Varying a nanobody against a DUF2513 domain-containing protein

The nanobody covers a two-part surface on its target, a DUF2513 domain-containing protein from Vibrionaceae. One part is largely helical and rich in glutamate, and the other consists of short strands and loops bearing two tyrosines. All structures and effects described here are model predictions, untested by experiment.

Target sequence: MRNDYDYMKKILGVFLEHPLPTINWGEFVELKDFDEHKFVHHMEILIDKGLVCSIWPDSSLNFSRRHDSYTYPGSPIRLTADGHDFASELDRSETLKVITGRFKEEGLSVVIDVAKKLARSRIEKELEQLV

Starting nanobody sequence: QVQLQESGGGLVQPGGSLRLSCAASGTIVRLSSMGWYRQAPGKERELVASITSSGKTNYAESVEGRFTISRDNVKNTLYLQMNSLKPEDTAMYYCRDYDYSSWGQGTQVTVSS

Backbone model:
């Protein structure tokens, strides 16, 4: 399954719009036309890149696949600091919008690394203005 | 740890109505995100309707406007009100709890003249 950055942004939006700092897996059924294979594919990528984590220490987030459905991990989840930075840059960065829009098959590691650098650069620039 | 039991299925004529119920029981009585799925013979199980723990609902396009998902948090019971039933709605209907990873055994709905 190919990466879909617009869909990934929708997943991240569920975290950002959720009123609590942690979220249960069932909240993602609010996604329009919920496609469980697509959801698990993109969620596994977010977990592998350290953007999403379990609220339980040392807990792994593994999905069990059945014939036509998934069993989710038991732990609630949250965005990591890197996950929040990535979500912010997907929403606001014109550079990242161009990259994800034109180079839809570009490696997700590269896209995430660019997003982290853009977020860091913006914050450093803002801090310099305060001093 | 959470058990789900569907009821309310049956045989109905086209244009008719049915109300499915899904009673949740077990060691946990907290609010979960839940959904209704259906499976016709030889087809994959498909999502019909879902409701999040916060009460947000979604519907498959094929049932939107005809079906209504709801629940009673006191009774821990999920409902599916099915109106204007069509022959293509014939399937085994399953209740799912996403947060406890539980499925019910299913209730048959048959829409035939």
């Amino acid at each position: 399954m190919r990466n879909d950055y617009d869909y990934m942004k929708k997943i991240l939006g569920v975290f950002l719009e959720h009123p609590l700092p942690t979220i249960n897996w069932g909240e993602f059924v609010e996604l329009k036309d919920f496609d469980e294979h697509k959801f698990v594919h993109h969620m596994e990528i977010l977990i592998d890149k350290g953007l999403v984590c379990s609220i339980w220490p040392d807990s792994s987030l593994n999905f069990s696949r059945r014939h036509d459905s998934y069993t989710y991990p038991g732990s609630p989840i949250r965005l990591t600091a890197d996950g929040h930075d990535f979500a912010s840059e997907l929403d606001r960065s014109e550079t990242l919008k161009v990259i994800t829009g034109r180079f839809k098959e570009e490696g997700l590691s590269v896209v995430i690394d660019v997003a982290k650098k853009l977020a860091r650069s913006r914050i450093e620039k803002e801090l310099e203005q305060l001093v | 740890q959470v058990q789900l039991q569907e009821s309310g299925g049956g045989l109905v004529q086209p244009g008719g109505s049915l109300r499915l119920s899904c009673a949740a029981s077990g060691t946990i009585v907290r609010l979960s995100s839940m959904g209704w799925y259906r499976q016709a013979p030889g087809k994959e199980r498909e999502l019909v309707a879902s409701i999040t723990s916060s009460g947000k609902t979604n519907y498959a396009e094929s049932v939107e406007g005809r079906f209504t998902i709801s629940r009673d948090n006191v009774k821990n019971t999920l409902y599916l009100q099915m109106n204007s039933l069509k022959p293509e709605d014939t399937a085994m209907y399953y209740c799912r709890d996403y947060d406890y990873s539980s499925w019910g055994q299913g209730t048959q709905v048959t829409v035939s003249s």

At the start, the nanobody's three binding loops, CDR1 to CDR3, gather around target G26, E27, V29 and E30. CDR3 also reaches target E36 and Y70, while the framework meets target D68 and S69. Each mutant is made from the best design so far, called the template, and compared with it.

For R96S, in CDR3, predicted binding is far lower. The arginine forms a salt bridge with target E36 and a hydrogen bond to the backbone of target Y70, linking both parts of the site. Serine lacks the charge and reach to do this, which probably explains why the mutant cannot be placed reliably on the target. R96 stays.

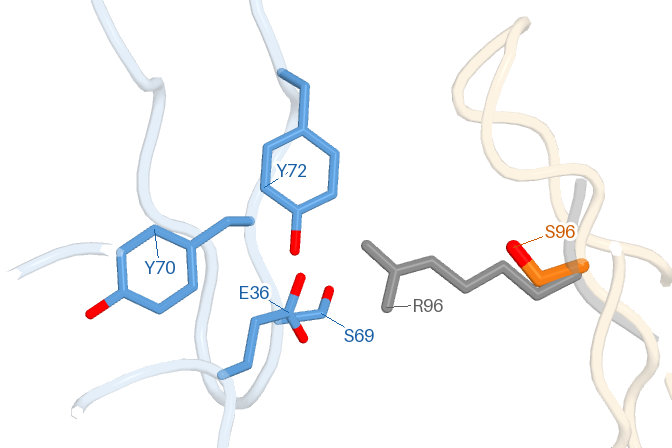
R96S is overlaid on the template's pose near target E36, S69, Y70 and Y72, with the old side chain gray, the new one orange and target residues blue. The close-ups each come from a single predicted structure, whose polar contacts are dashed; the text goes by what most predictions agree on, which may be fewer bonds.

Modelling places S101N, also in CDR3, above the template. Serine only grazes target T71 and Y72, whereas asparagine rests against T71 and hydrogen-bonds to the Y72 backbone. Its longer amide side chain seems to span a gap that the hydroxyl leaves open. This mutant becomes the template.

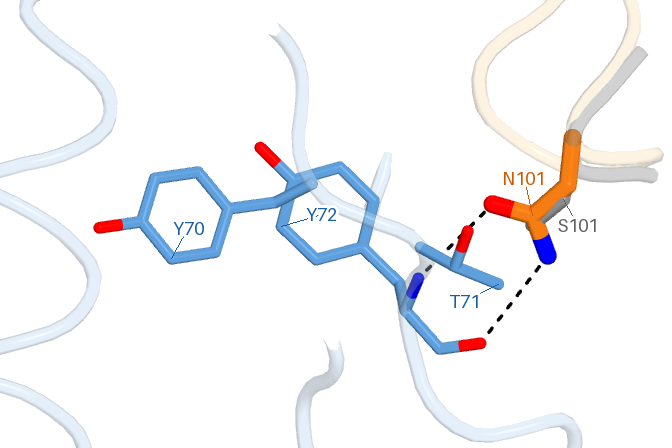
S101N is shown with target Y70, T71 and Y72.

The CDR2 change S53E is expected to leave the complex about as stable as before. Serine hydrogen-bonds to target E27 through both backbone and side chain. Glutamate keeps the backbone bond and adds one to target N24, while binder S54 picks up E27. However, the new negative charge lies close to that of E27, plausibly cancelling the gains. The template is kept.

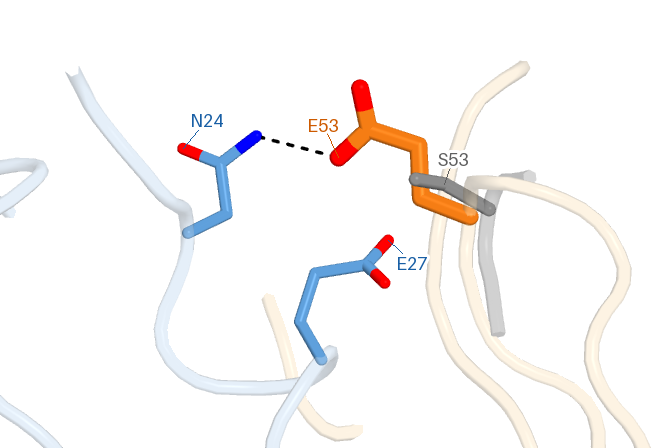
S53E is shown with target N24 and E27.

Judged against the template, S50F greatly diminishes predicted binding. This CDR2 serine lies against target V29 and hydrogen-bonds to its backbone. With phenylalanine no convincing complex emerges, probably because the ring cannot fit where the chains approach so closely. The change is dropped.

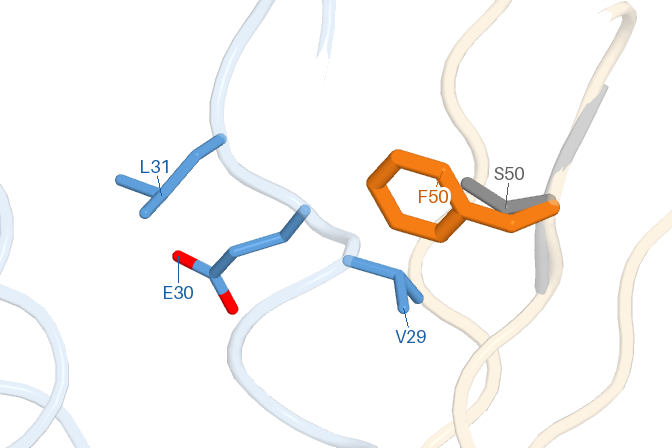
S50F is overlaid on the template's pose near target V29, E30 and L31.

The CDR1 mutant S33L is predicted to underperform the template by a wide margin. Serine sits against target G26 and hydrogen-bonds to its backbone. Leucine cannot make that bond and may hold the surfaces apart. The binding arrangement becomes uncertain, and serine stays.

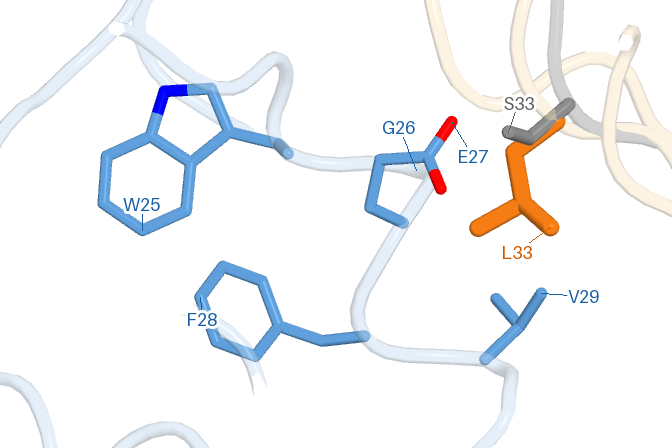
S33L is overlaid on the template's pose beside target W25 through V29.

For Y98I, in CDR3, computed binding is much higher. Tyrosine contacts target G26 and V29; isoleucine keeps both and adds target Y72. Its compact, branched shape may fit this nonpolar patch better and let the whole nanobody settle differently. Consistent with such a shift, binder Q39 and E44 gain hydrogen bonds to target D68 and H37, respectively, while binder S33 loses its bond to target G26. The new template carries Y98I and S101N.

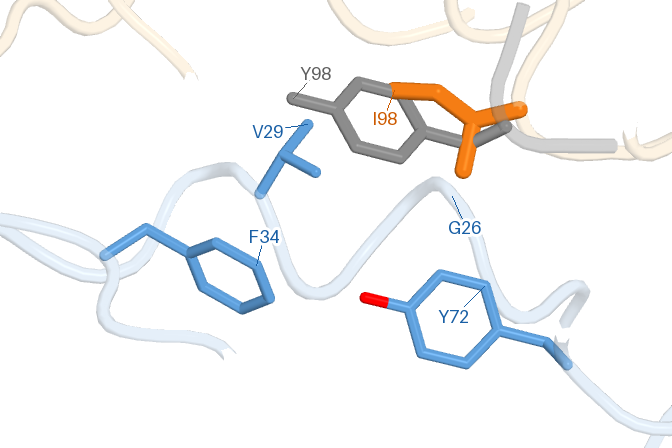
Y98I is shown with target G26, V29, F34 and Y72.

Prediction puts S53I far below the template. Isoleucine removes the hydroxyl that bonds to target E27, and the mutant has no dependable fit. Since glutamate was tolerated here in an earlier template, the likely problem is a branched, nonpolar group beside a carboxylate, more than size alone. S53 remains.

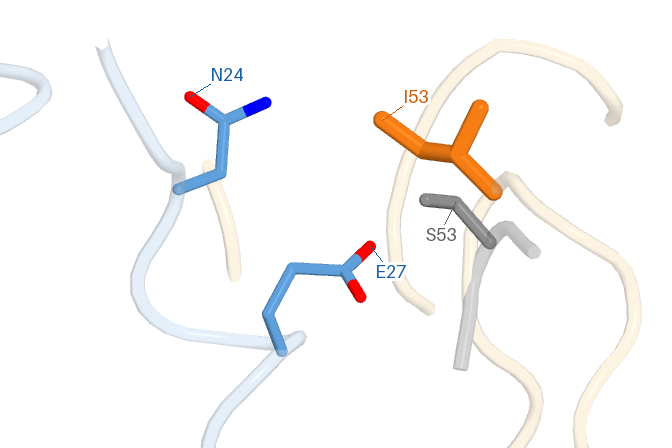
S53I is shown with target N24 and E27.

D99G is expected to weaken the complex severely. This CDR3 aspartate leans on target N24 and hydrogen-bonds to the backbone of target G26. Glycine has no side chain for either role and may also loosen the loop. The model cannot position the mutant with confidence, so D99 stays.

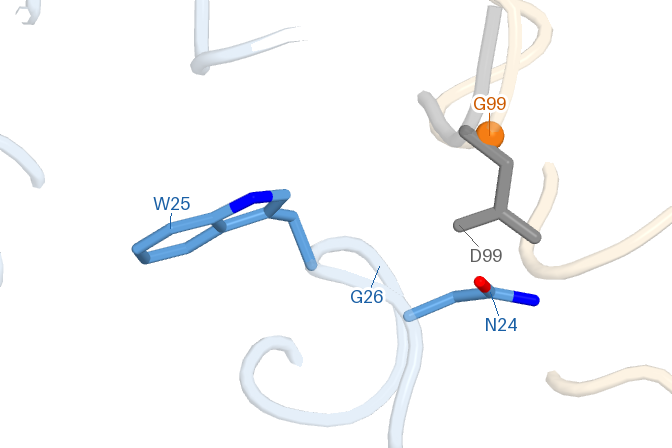
D99G is overlaid on the template's pose near target N24, W25 and G26.

Relative to the template, K56Y confers much poorer predicted binding. The CDR2 lysine forms a salt bridge with target E30, which neutral tyrosine cannot reproduce. No well-defined complex results, suggesting that a positive charge matters beside this acidic helix. The lysine is retained.

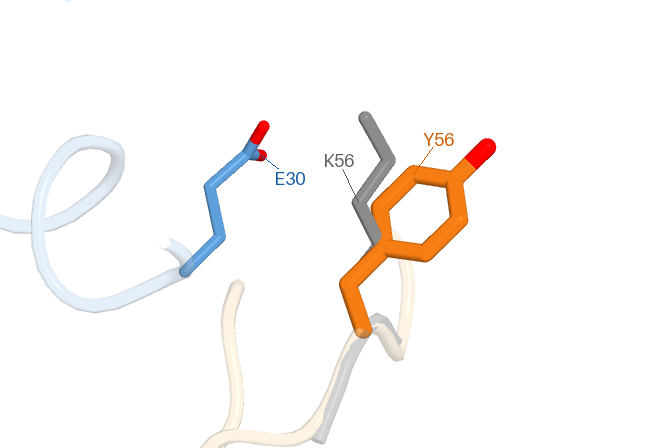
K56Y is overlaid on the template's pose near target E30.

In the model, N101D falls far short of the template. Asparagine contacts target T71 and bonds to the backbone of target Y72, but the aspartate mutant finds no secure placement. Aspartate has nearly the same shape, so the likely cause is its negative charge or its inability to donate a side-chain hydrogen bond. N101 is kept.

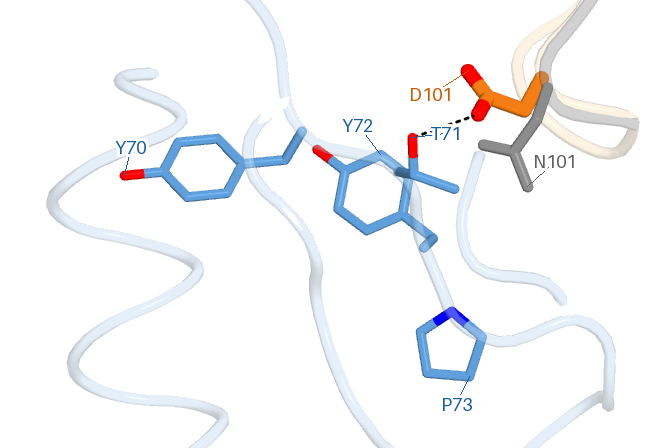
N101D is shown with target Y70 through P73.

For D99S, predicted binding is far lower. Serine offers a hydroxyl in place of the carboxylate that meets target N24 and G26, yet the complex is again poorly defined. Together with the glycine result, this suggests that aspartate's reach or charge matters, beyond any effect on loop flexibility. The template stands.

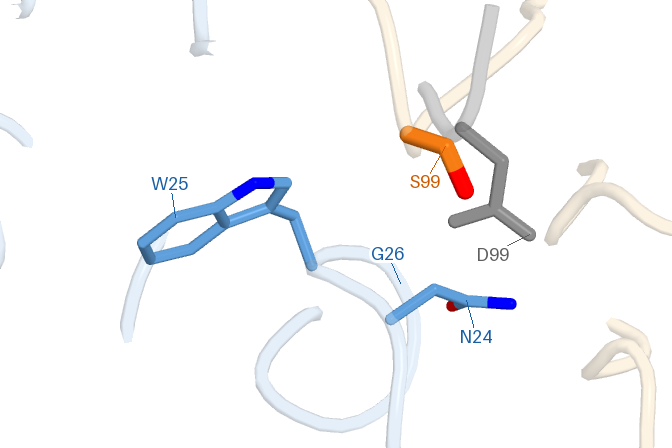
D99S is shown with target N24, W25 and G26.

The calculation places S50G above the template. Glycine gives up serine's hydrogen bond and close contact with target V29, and binder N58 and E61 lose bonds to target E30 and D33, respectively. In exchange, binder S33 and the S53 backbone gain bonds to target E27, and binder N101 settles against target Y72. Removing the side chain may allow a better overall fit, in keeping with the crowding inferred for phenylalanine. S50G joins Y98I and S101N in the template.

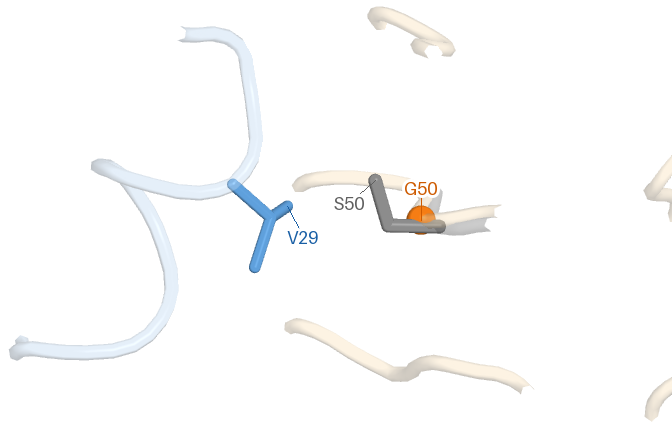
S50G is shown with target V29.

M34L, in CDR1, is expected to leave binding essentially unchanged. Neither methionine nor leucine makes lasting contact with the target, and both are hydrophobic residues of similar size. Binder N101 loses its packing against target Y72 at no evident cost. The change is not adopted.

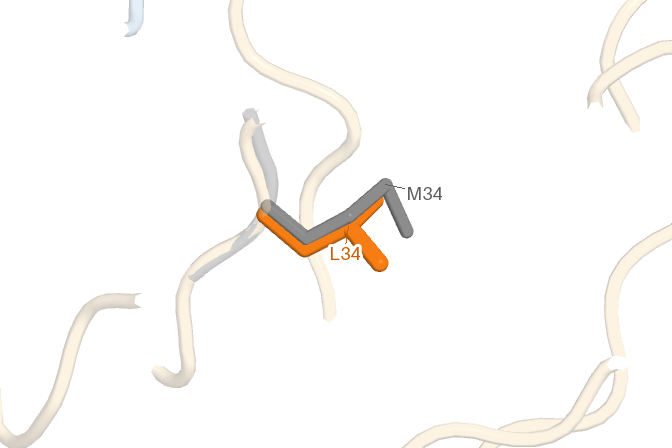
M34L is shown with no target residue near enough to draw.

Compared with the template, S33R sharply reduces modelled binding. Serine now touches target G26 and hydrogen-bonds to target E27. Arginine might seem a natural partner for that glutamate, but it yields no reliable complex. As with leucine, there is probably too little room, and S33 stays.

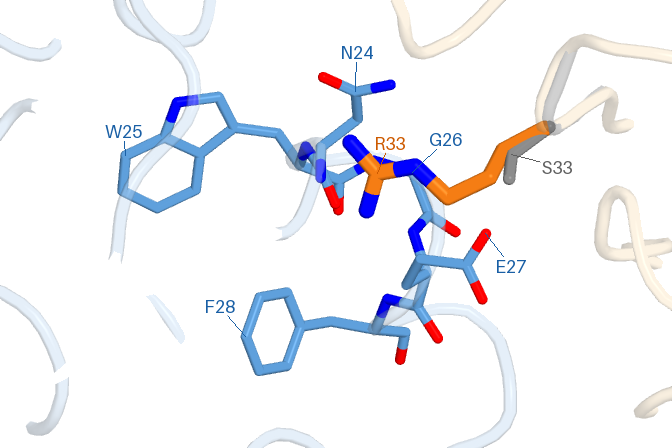
S33R is overlaid on the template's pose beside target N24 through F28.

The mutant Y100I is predicted to roughly match the template. Although its CDR3 neighbours engage the target, neither tyrosine nor isoleucine does so consistently, which may explain the tolerance. Only the packing of binder N101 against target Y72 is lost. The template keeps tyrosine.

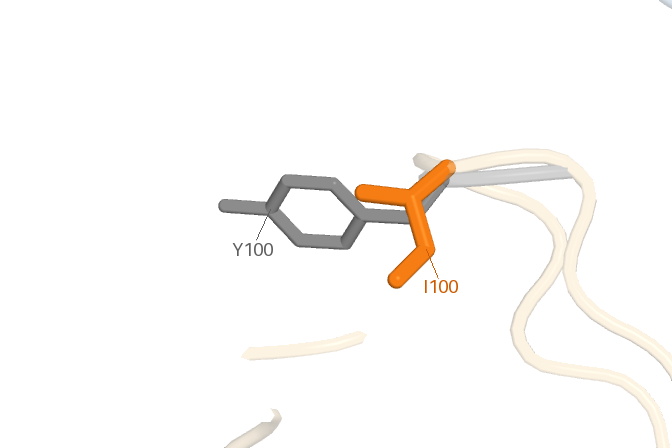
Y100I is shown with no target residue near enough to draw.

For I51G, in CDR2, computed binding holds about steady. Both residues merely brush target V29, so the side chain appears to contribute little to the interface. Binder K56 gains packing against target E30, while binder N101 loses it against target Y72. The change is not carried forward.

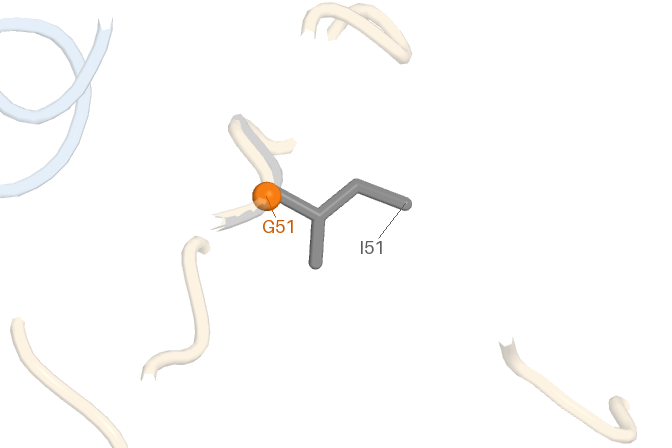
I51G is shown with no target residue near enough to draw.

Modelling ranks S33N far below the template. Asparagine can form hydrogen bonds, yet replacing the serine that meets target G26 and E27 leaves the nanobody without a clear placement. Nonpolar, charged and neutral polar replacements all fare badly, which points to their shared feature, greater size. Serine is kept.

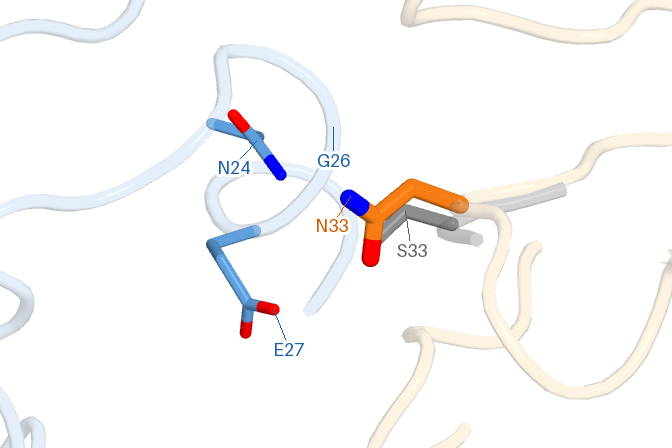
S33N is shown with target N24, G26 and E27.

S32Q is expected to make little difference to the complex. Neither serine nor glutamine holds a persistent target contact, so this CDR1 position presumably has room that its neighbour lacks. Binder N101 again loses its packing against target Y72, and the template is unchanged.

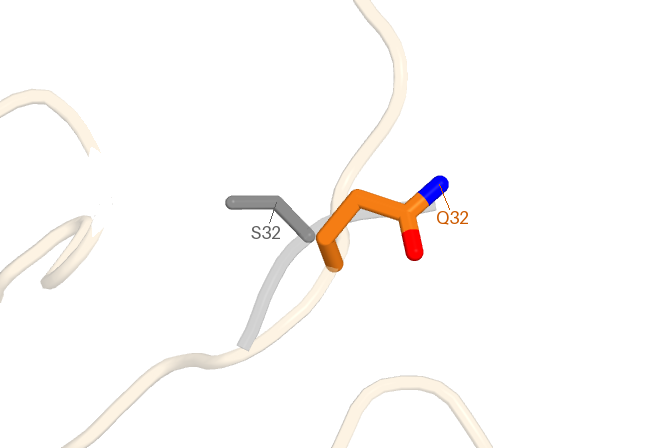
S32Q is shown with no target residue near enough to draw.

The best design therefore carries S50G, Y98I and S101N. It is predicted to bind far better than the starting nanobody, and its interface is modelled with confidence.

Final nanobody sequence: QVQLQESGGGLVQPGGSLRLSCAASGTIVRLSSMGWYRQAPGKERELVAGITSSGKTNYAESVEGRFTISRDNVKNTLYLQMNSLKPEDTAMYYCRDIDYNSWGQGTQVTVSS

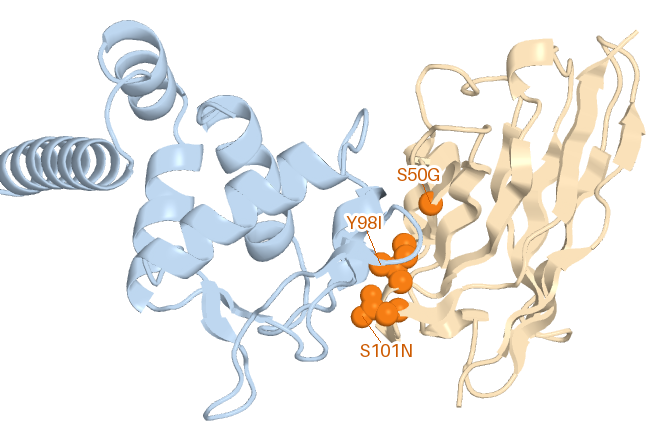
The final complex is shown with the target pale blue, the binder pale orange and the changes S50G, Y98I and S101N as orange spheres.

The predictions favor a binder whose CDR3 joins the two parts of this surface. That means arginine at 96 for target E36 and Y70, a compact hydrophobic residue at 98 among target G26, V29 and Y72, aspartate at 99 for target N24 and G26, and a neutral amide at 101 for target T71 and Y72. Along the acidic helix, they favor a small serine at binder position 33 and a polar residue at 53 for target E27, lysine at 56 for target E30, and glycine at 50 opposite target V29. Binder framework residues Q39, E44, R45 and W103 extend the contact around target H67 to S69, though no mutant probes them.

Binder positions 32, 34, 51 and 100 tolerate the changes tried, without predicted benefit. The changes to avoid, according to the model, are added bulk at 33 or 50, a nonpolar side chain at 53, a negative charge at 101, and removal of the charged side chains at 56, 96 and 99.